# Fitting an antibody to a bacterial toxin

How does a binder cover nonpolar side chains without stranding the charges beside them, away from water? That is the problem posed by this site, a patch of helices, strands and loops on a toxin from the Bacteroidota/Chlorobiota group. The binder is an antibody Fv. All structures and binding outcomes here are computed predictions, and none comes from an assay.

Target, possibly one domain of the toxin: MAEYKLTNKAVEDISKIWDYTFEVWSENQADKYYDELISNCQEIAENPDLRKSYEGISKQLLGMKANRHIIFYRTLSESYVEITRILHERMDLKKRITE

Starting design: VH: EVQLVESGGGLVQPGGSLRLSCAASGFTSNVYIINWVRQAPGKGLEWVGEILILGTFHTTHYAESVKGRFTISRDDSKNSLYLQMNSLKTEDTAVYYCARQYLEIDIENGNDGPDAPWGQGTTVTVSS VL: DIVMTQTPLSLSVTPGQPASISCKSSQSVSLDDGDNYLNWVLQKPGQSPQRLIYEASKRASGVPDRFSGSGSGTDFTLKISRVEAEDVGVYYCMQDYSFPTFGQGTKLEIK

Backbone model:
């Protein structure tokens, strides 16, 4: 029912997370992390209003913490969310999102 | 170089089923998006659905007009994607294309990126 | 869905003259960093569609520089500085900011 769409930037973010996890851990761990991130994206689509606001970074921006990352999104309609970025919590989030 | 070749089109009665294939070759990345797009006779282009490939994982999304009737799947052993079309209607009559969506990472990985060609299409006719 | 509206829907041009096609989206197709998810696609008679422009203004490989794209947000334009006979076909704008949607198409013909 509820759907999500990853932006091209969010797809690139997830690919880089996989590459890092593969280098440091294993292919199995990298695949598990994909599964976790995608499962969290589906959870966001189903419950978009129960998450933290990041309006200080950008207008109408929301986020959900997933492990060491924050999945940033906006609601486009009642049943559709856009996943804009997936960034490590220790990054300079404002700089990465707006630049 | 990336190449996409559609097949499996044909004539089918309303309410019938048909499976289209999109044979993919030349991919050097494990992250990519393939769209199915159709064009009814004398009409414009209409998005049907997508598959996002993330290594061994994938997700799919569909246009409202086909949701619940069409299913996109993958077969890695054959480097192929399928569009399973069920409960076909006369308004599903079209040429069906598979096409790669541009991603900036495709350029970095040595893929064609925005230059990847559309396939030649495969024709589906739904008629009694 | 993001509705894409093209004008004009038909265009008849004397060879060597310029042509311009407008595309408006029902909502912004730009991301926060200024990237534009707007493409121009040409379908020549009897052929499959082919991408001409991506990211609103970038030409695909092999596309002549007489084709140029501009715009941001909700308003985009494709220009052909000097129309040639090989440019005939139907031009579509398409957004891939969200699930892709296409404009109605603009049929370009030679007078």

H: and L: mark the binder's heavy and light chains, and unprefixed residues belong to the target. Numbering is sequential along each chain. Each round modifies the current lead, the best design so far, and only improvements carry forward.

## Round 1: H:L52D

Problem: Any binding benefit from H:L52D?

Solution: None. It is a large predicted liability. In CDR-H2, H:L52 rests against V11, whereas the aspartate variant has no reliable modelled placement. Putting a charge against valine probably costs hydration and offers nothing back.

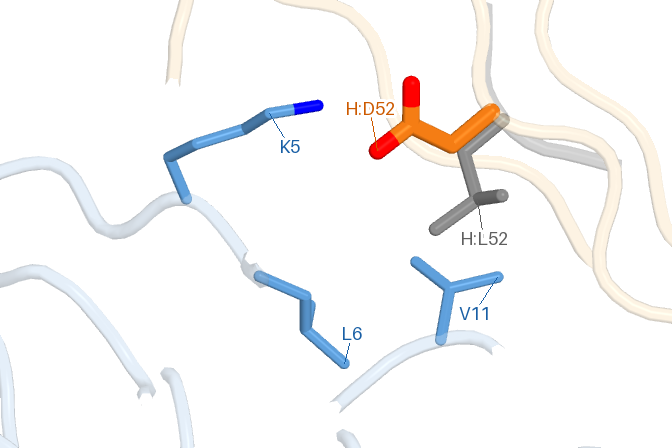
H:L52D near K5, L6 and V11, with the old side chain gray, the new one orange and target residues blue. In every panel, a dashed line is a polar contact in that particular model; the text goes by what most predictions agree on, which may be fewer bonds.

## Round 2: H:I105H

Problem: Does the H:I105H variant hold the target more tightly?

Solution: Seemingly not; its predicted grip stays similar. In CDR-H3, H:I105 touches E12 and hydrogen-bonds to it through the backbone. Histidine only grazes E12 and S15, so the original contacts appear dispensable.

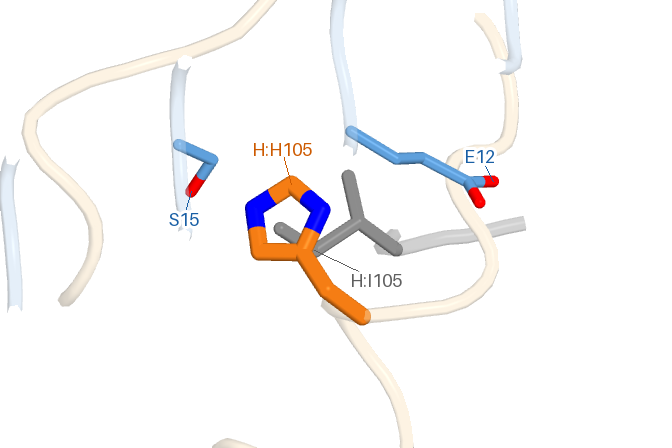
H:I105H beside E12 and S15.

## Round 3: L:D32E + L:D35E + L:S98N

Problem: Any binding penalty from these changes?

Solution: None is predicted, and no bonus either. Both lengthened CDR-L1 acids keep their salt bridges, L:E32 with R74 and L:E35 with K9, although L:D33 loses its own with K9. In CDR-L3, L:N98 trades a hydrogen bond to Y80 for contact with K5.

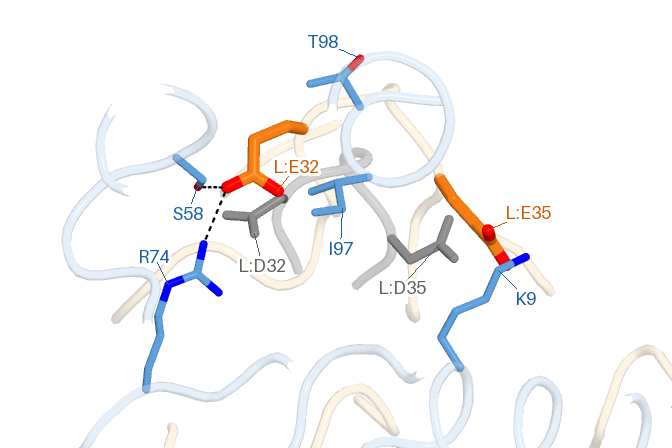
L:D32E + L:D35E near K9, S58, R74 and T98.

## Round 4: H:L52F + L:L31H + L:Y97L

Problem: Assess whether this combination damages binding.

Solution: It doesn't; predicted binding is stable. H:F52 keeps V11 and adds I14. L:H31 reaches beyond K9 to T7, R85 and the T84 backbone, while L:L97 touches E82 without tyrosine's hydrogen bond. Gains and losses may cancel.

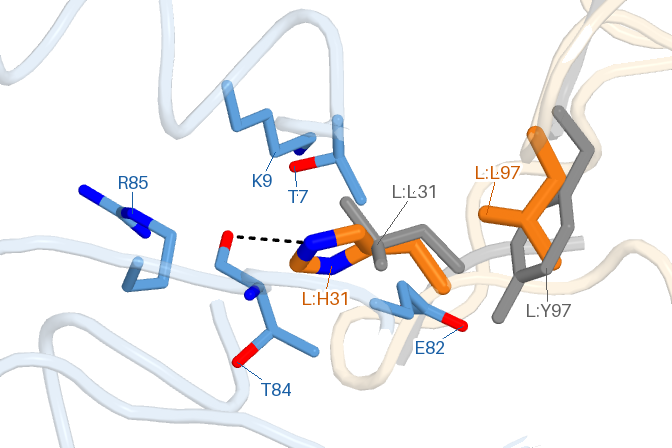
L:L31H + L:Y97L among T7, K9, E82, T84 and R85.

## Round 5: H:T59D + H:L103F

Problem: Any binding benefit from this pair?

Solution: None; predicted binding falls sharply, and no dependable complex emerges. In the current lead, H:T59 skims Y4 and I38, and H:L103 lies against N8 and V11. Either a charge near nonpolar residues or an ill-fitting ring could be responsible.

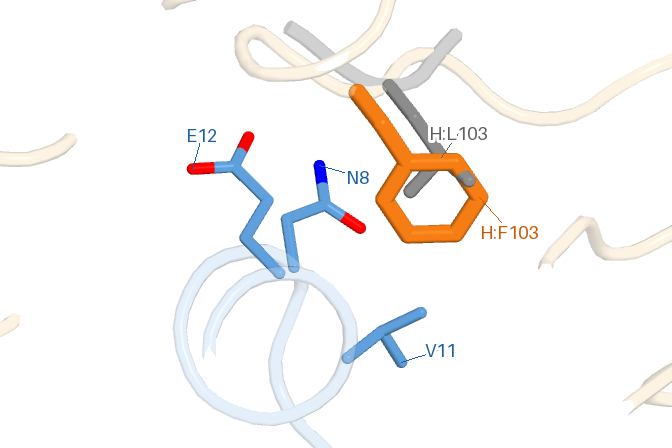
H:L103F near N8, V11 and E12.

## Round 6: H:I33D + L:D33E + L:F99P

Problem: Does this variant hold on more tightly?

Solution: Seemingly not; its predicted grip loosens greatly and its placement becomes uncertain. Beforehand, L:D33 pairs with K9, L:F99 lies against K5 and Y80, and H:I33 has no consistent partner. Proline removes an aromatic ring and constrains the backbone, but no single change can be blamed.

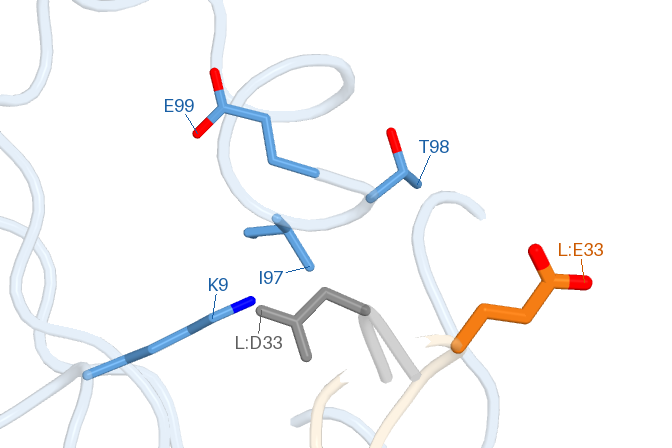
L:D33E near K9, I97, T98 and E99.

## Round 7: H:I105G

Problem: Any binding penalty from H:I105G?

Solution: Yes, a predicted penalty. Isoleucine contacts E12, while the glycine variant cannot be placed with confidence. Since histidine is tolerated with little contact, the trouble may be the flexibility glycine gives the loop.

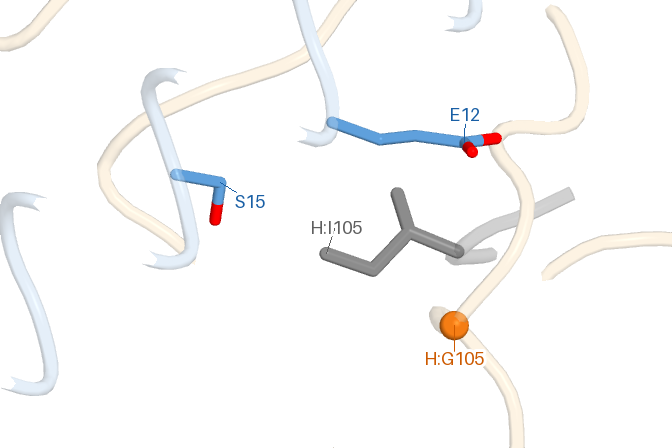
H:I105G beside E12 and S15.

## Round 8: H:L54F + H:Y102T

Problem: Assess whether these changes damage binding.

Solution: They do; modelled binding suffers badly, leaving no trustworthy contacts to inspect. H:L54 normally nestles among I14, Y34 and I38, and the H:Y102 backbone hydrogen-bonds to N8. Phenylalanine may crowd that nonpolar patch, or threonine may reshape CDR-H3.

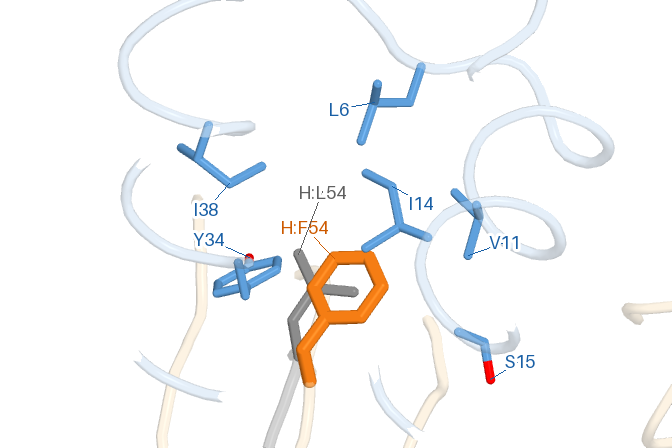
H:L54F near V11, I14, Y34 and I38.

## Round 9: H:F57Y + L:D35L

Problem: Any binding benefit from this combination?

Solution: None. It is a predicted liability, with an unresolved binding geometry. Tyrosine adds a hydroxyl to a ring that touches I38, and leucine removes an acid that pairs with K9. Either could matter.

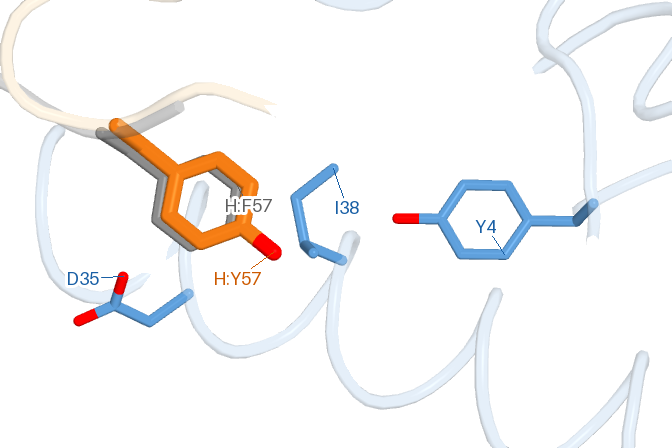
H:F57Y near Y4, D35 and I38.

## Round 10: L:L31F

Problem: Does the L:L31F variant hold the target more tightly?

Solution: Seemingly yes, by a large predicted margin, and it becomes the current lead. Leucine touches only K9, whereas phenylalanine spans T7, K9 and R85. Elsewhere, H:I33 meets V11, and some hydrogen bonds to N8 and S58 disappear.

An aromatic face suits the long, positively tipped side chains of lysine and arginine. Histidine reaches the same residues in round 4 without benefit, perhaps because it is more polar or because its companion changes mask a gain.

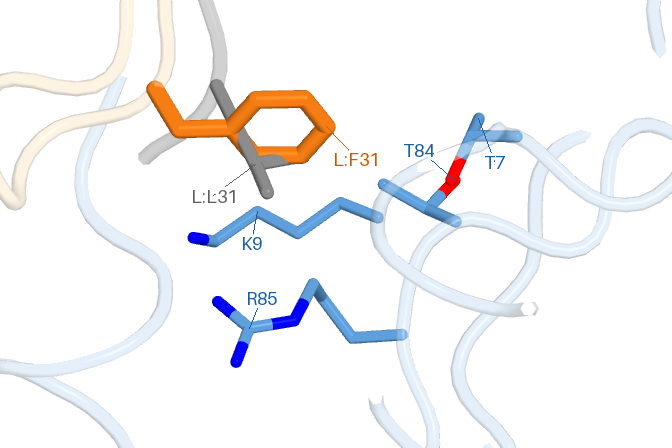
L:L31F near T7, K9, T84 and R85, with the old binder laid onto the new pose.

## Round 11: H:L103T + L:Y97T

Problem: Any binding penalty from these threonines?

Solution: Yes, a computed penalty. H:T103 keeps E12 but lets go of N8. L:T97 retains its backbone hydrogen bond with N8, yet loses tyrosine's contact with T7 and its hydrogen bond to E82. The shorter side chains probably lack the reach.

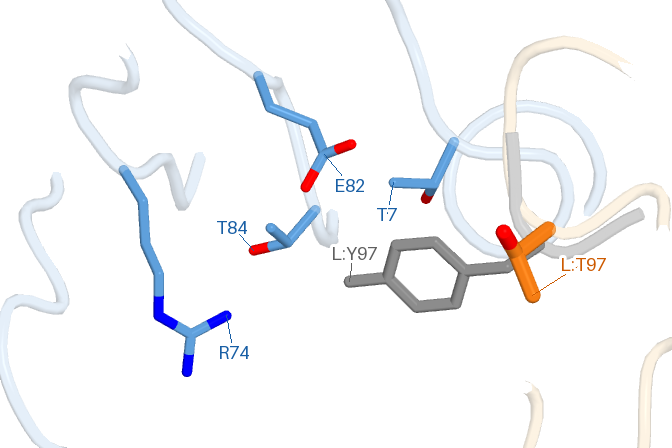
L:Y97T near T7, R74, E82 and T84.

## Round 12: H:L103Y + H:E104K

Problem: Assess whether this pair damages binding.

Solution: It doesn't; predicted binding improves, and both changes join the current lead. H:Y103 adds V11 to its contacts with N8 and E12. H:K104 keeps the backbone hydrogen bond to E12 while removing a negative charge beside that acid. No salt bridge appears, so relief of repulsion is a plausible explanation, though the tyrosine may contribute.

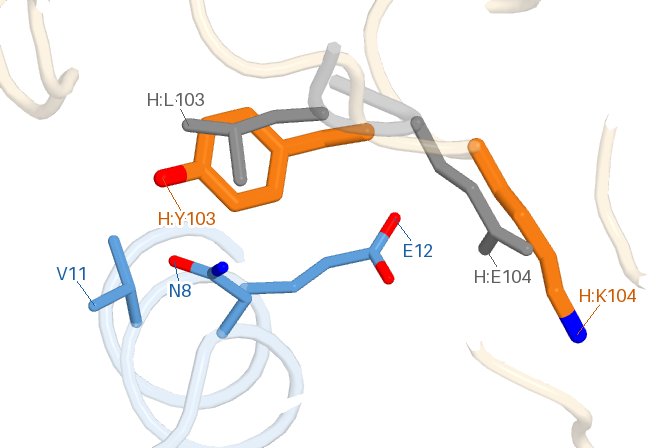
H:L103Y + H:E104K beside N8, V11 and E12.

## Round 13: H:K104D + H:I105M + L:F31N

Problem: Any binding benefit from this set?

Solution: None. It is a severe predicted liability, with no settled arrangement on the target. Aspartate returns an acid to the neighborhood of E12, methionine replaces an isoleucine touching E12 and K16, and asparagine removes the ring covering T7, K9, T84 and R85. Earlier rounds cast suspicion on the acid and the lost ring.

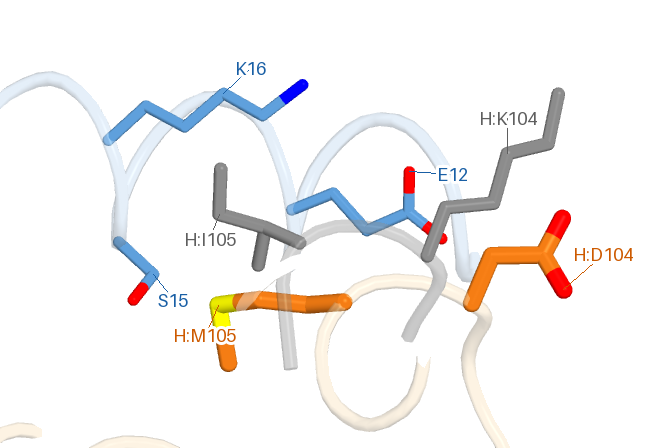
H:K104D + H:I105M near E12, S15 and K16.

## Round 14: H:L52T

Problem: Does the H:L52T variant hold on more tightly?

Solution: Seemingly not; its modelled grip loosens. Threonine gives up V11 and merely brushes K5, while H:V31 and H:L54 lose I14. Together with the aspartate and phenylalanine variants, this suggests a preference for a sizeable nonpolar side chain.

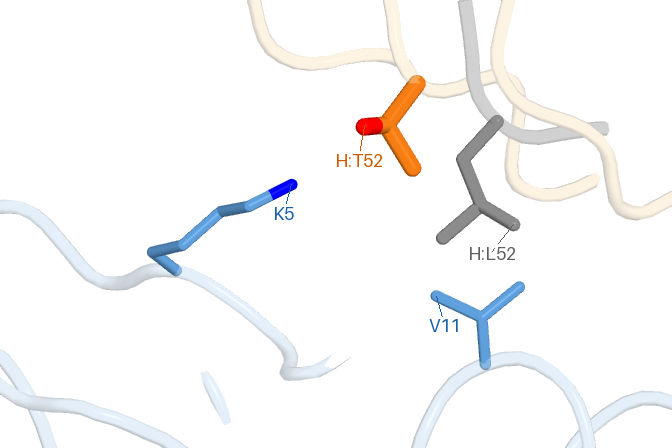
H:L52T near K5 and V11.

## Round 15: H:N30R + H:F57L

Problem: Any binding penalty from this pair?

Solution: None is computed, and no bonus either. In CDR-H1, H:R30 leaves Y34 for W18 and F22 and forms salt bridges with D19 and E23. H:L57 keeps D31 but swaps D35 and I38 for Y34, and H:E50 loses its bridge to K5. New salt bridges need not bring a net gain.

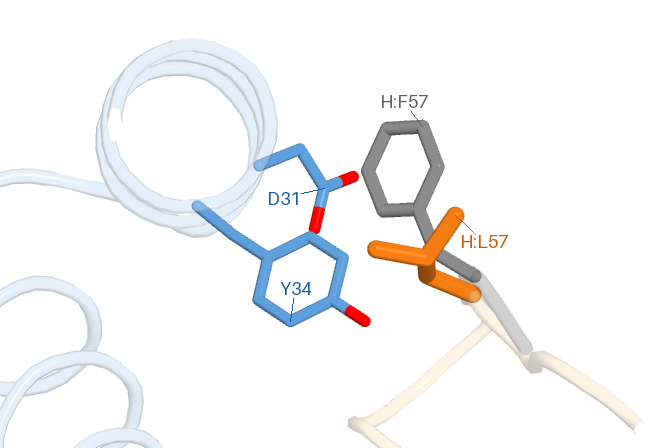
H:F57L near D31 and Y34, with the old binder laid onto the new pose.

## Round 16: H:N30R + H:L54V + H:Y103L

Problem: Assess whether this combination damages binding.

Solution: It doesn't; predicted binding improves, and all three changes enter the current lead. H:R30 trades a hydrogen bond to Y34 for contact with W18. H:V54 keeps I14 and Y34 while exchanging I38 for W18, which H:V31 also reaches. The restored H:L103 touches the same residues as tyrosine. Covering tryptophan's broad ring may explain the gain, but the credit belongs to the set.

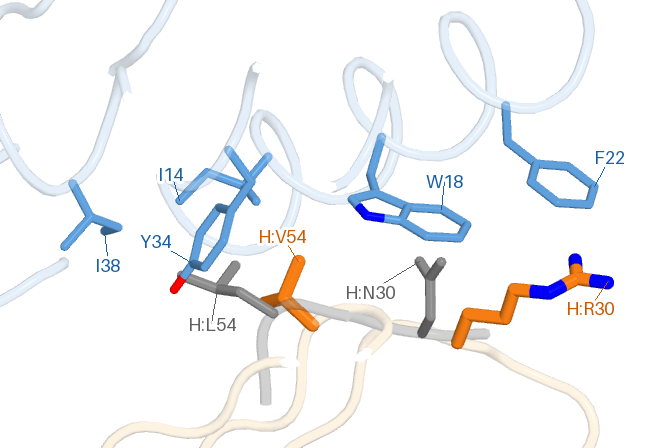
H:N30R + H:L54V near I14, W18, F22, Y34 and I38.

## Round 17: H:V54L + H:K104P

Problem: Any binding benefit from these changes?

Solution: None; the predicted loss is large. H:L54 keeps Y34 but drops I14 and W18. H:P104 still touches E12 but loses the backbone hydrogen bond, as expected of a residue with no amide hydrogen. Earlier leads tolerate H:L54, which makes proline the likelier cause, though it is never tested alone.

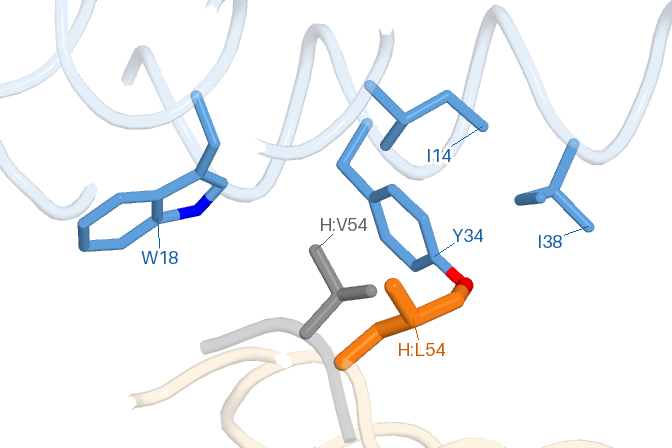
H:V54L near I14, W18, Y34 and I38.

## Round 18: L:S98A

Problem: Does the L:S98A variant hold the target more tightly?

Solution: Seemingly not; its predicted grip stays similar, so serine remains. Alanine keeps the K5 contact and the backbone hydrogen bond to N8. Serine's hydrogen bond to the backbone of the target's L6 apparently adds little.

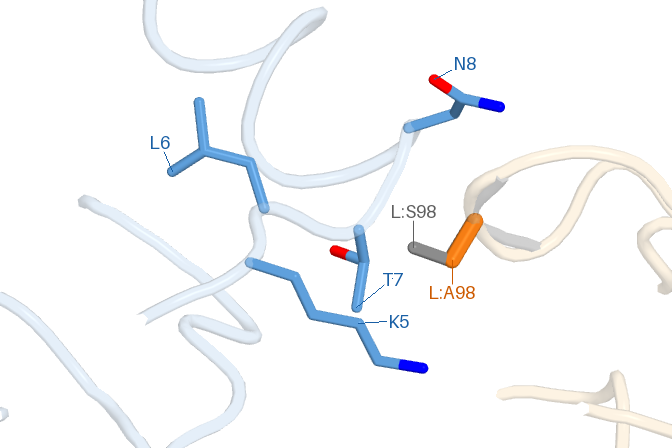
L:S98A beside K5, L6, T7 and N8.

## The resulting design

The best design comes from round 16 and is predicted to bind far better than the start, with a confidently modelled interface. It carries H:N30R + H:L54V + H:E104K + L:L31F.

Final sequence: VH: EVQLVESGGGLVQPGGSLRLSCAASGFTSRVYIINWVRQAPGKGLEWVGEILIVGTFHTTHYAESVKGRFTISRDDSKNSLYLQMNSLKTEDTAVYYCARQYLKIDIENGNDGPDAPWGQGTTVTVSS VL: DIVMTQTPLSLSVTPGQPASISCKSSQSVSFDDGDNYLNWVLQKPGQSPQRLIYEASKRASGVPDRFSGSGSGTDFTLKISRVEAEDVGVYYCMQDYSFPTFGQGTKLEIK

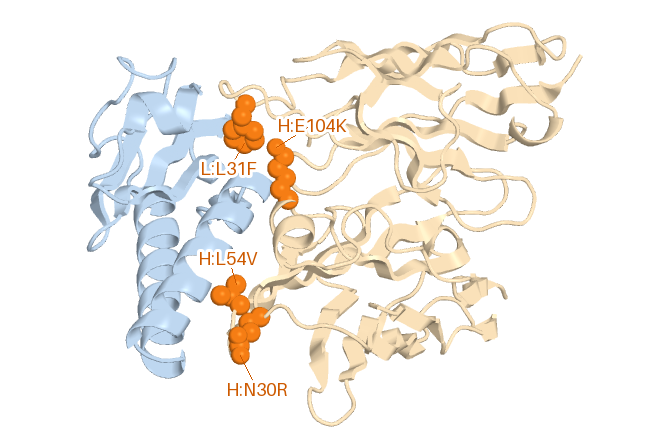
The final complex, with the target pale blue, the binder pale orange and side chains that differ from the start as orange spheres.

## What this target wants

The predictions most clearly favor a nonpolar aromatic ring at L:31, lying across T7, K9 and T84. Around it, the best design keeps acids at L:33 and L:35 for K9, and a tyrosine at L:97 that reaches E82.

On the heavy chain, they favor nonpolar cover for the helical surface: H:I33 and H:L103 on V11, H:V54 among I14, W18 and Y34, and H:V31 joining H:R30 on W18. A sizeable nonpolar residue is also preferred at H:52, although its V11 contact is not evident in the final model. Beside E12, H:104 appears best as a nonacidic residue that can donate a backbone hydrogen bond.

The predictions argue directly against aspartate or threonine at H:52 and glycine at H:105. Less certainly, because these come with other changes, they disfavor an acid or proline at H:104, phenylalanine at H:54, and small polar residues at L:31, L:97 and H:103.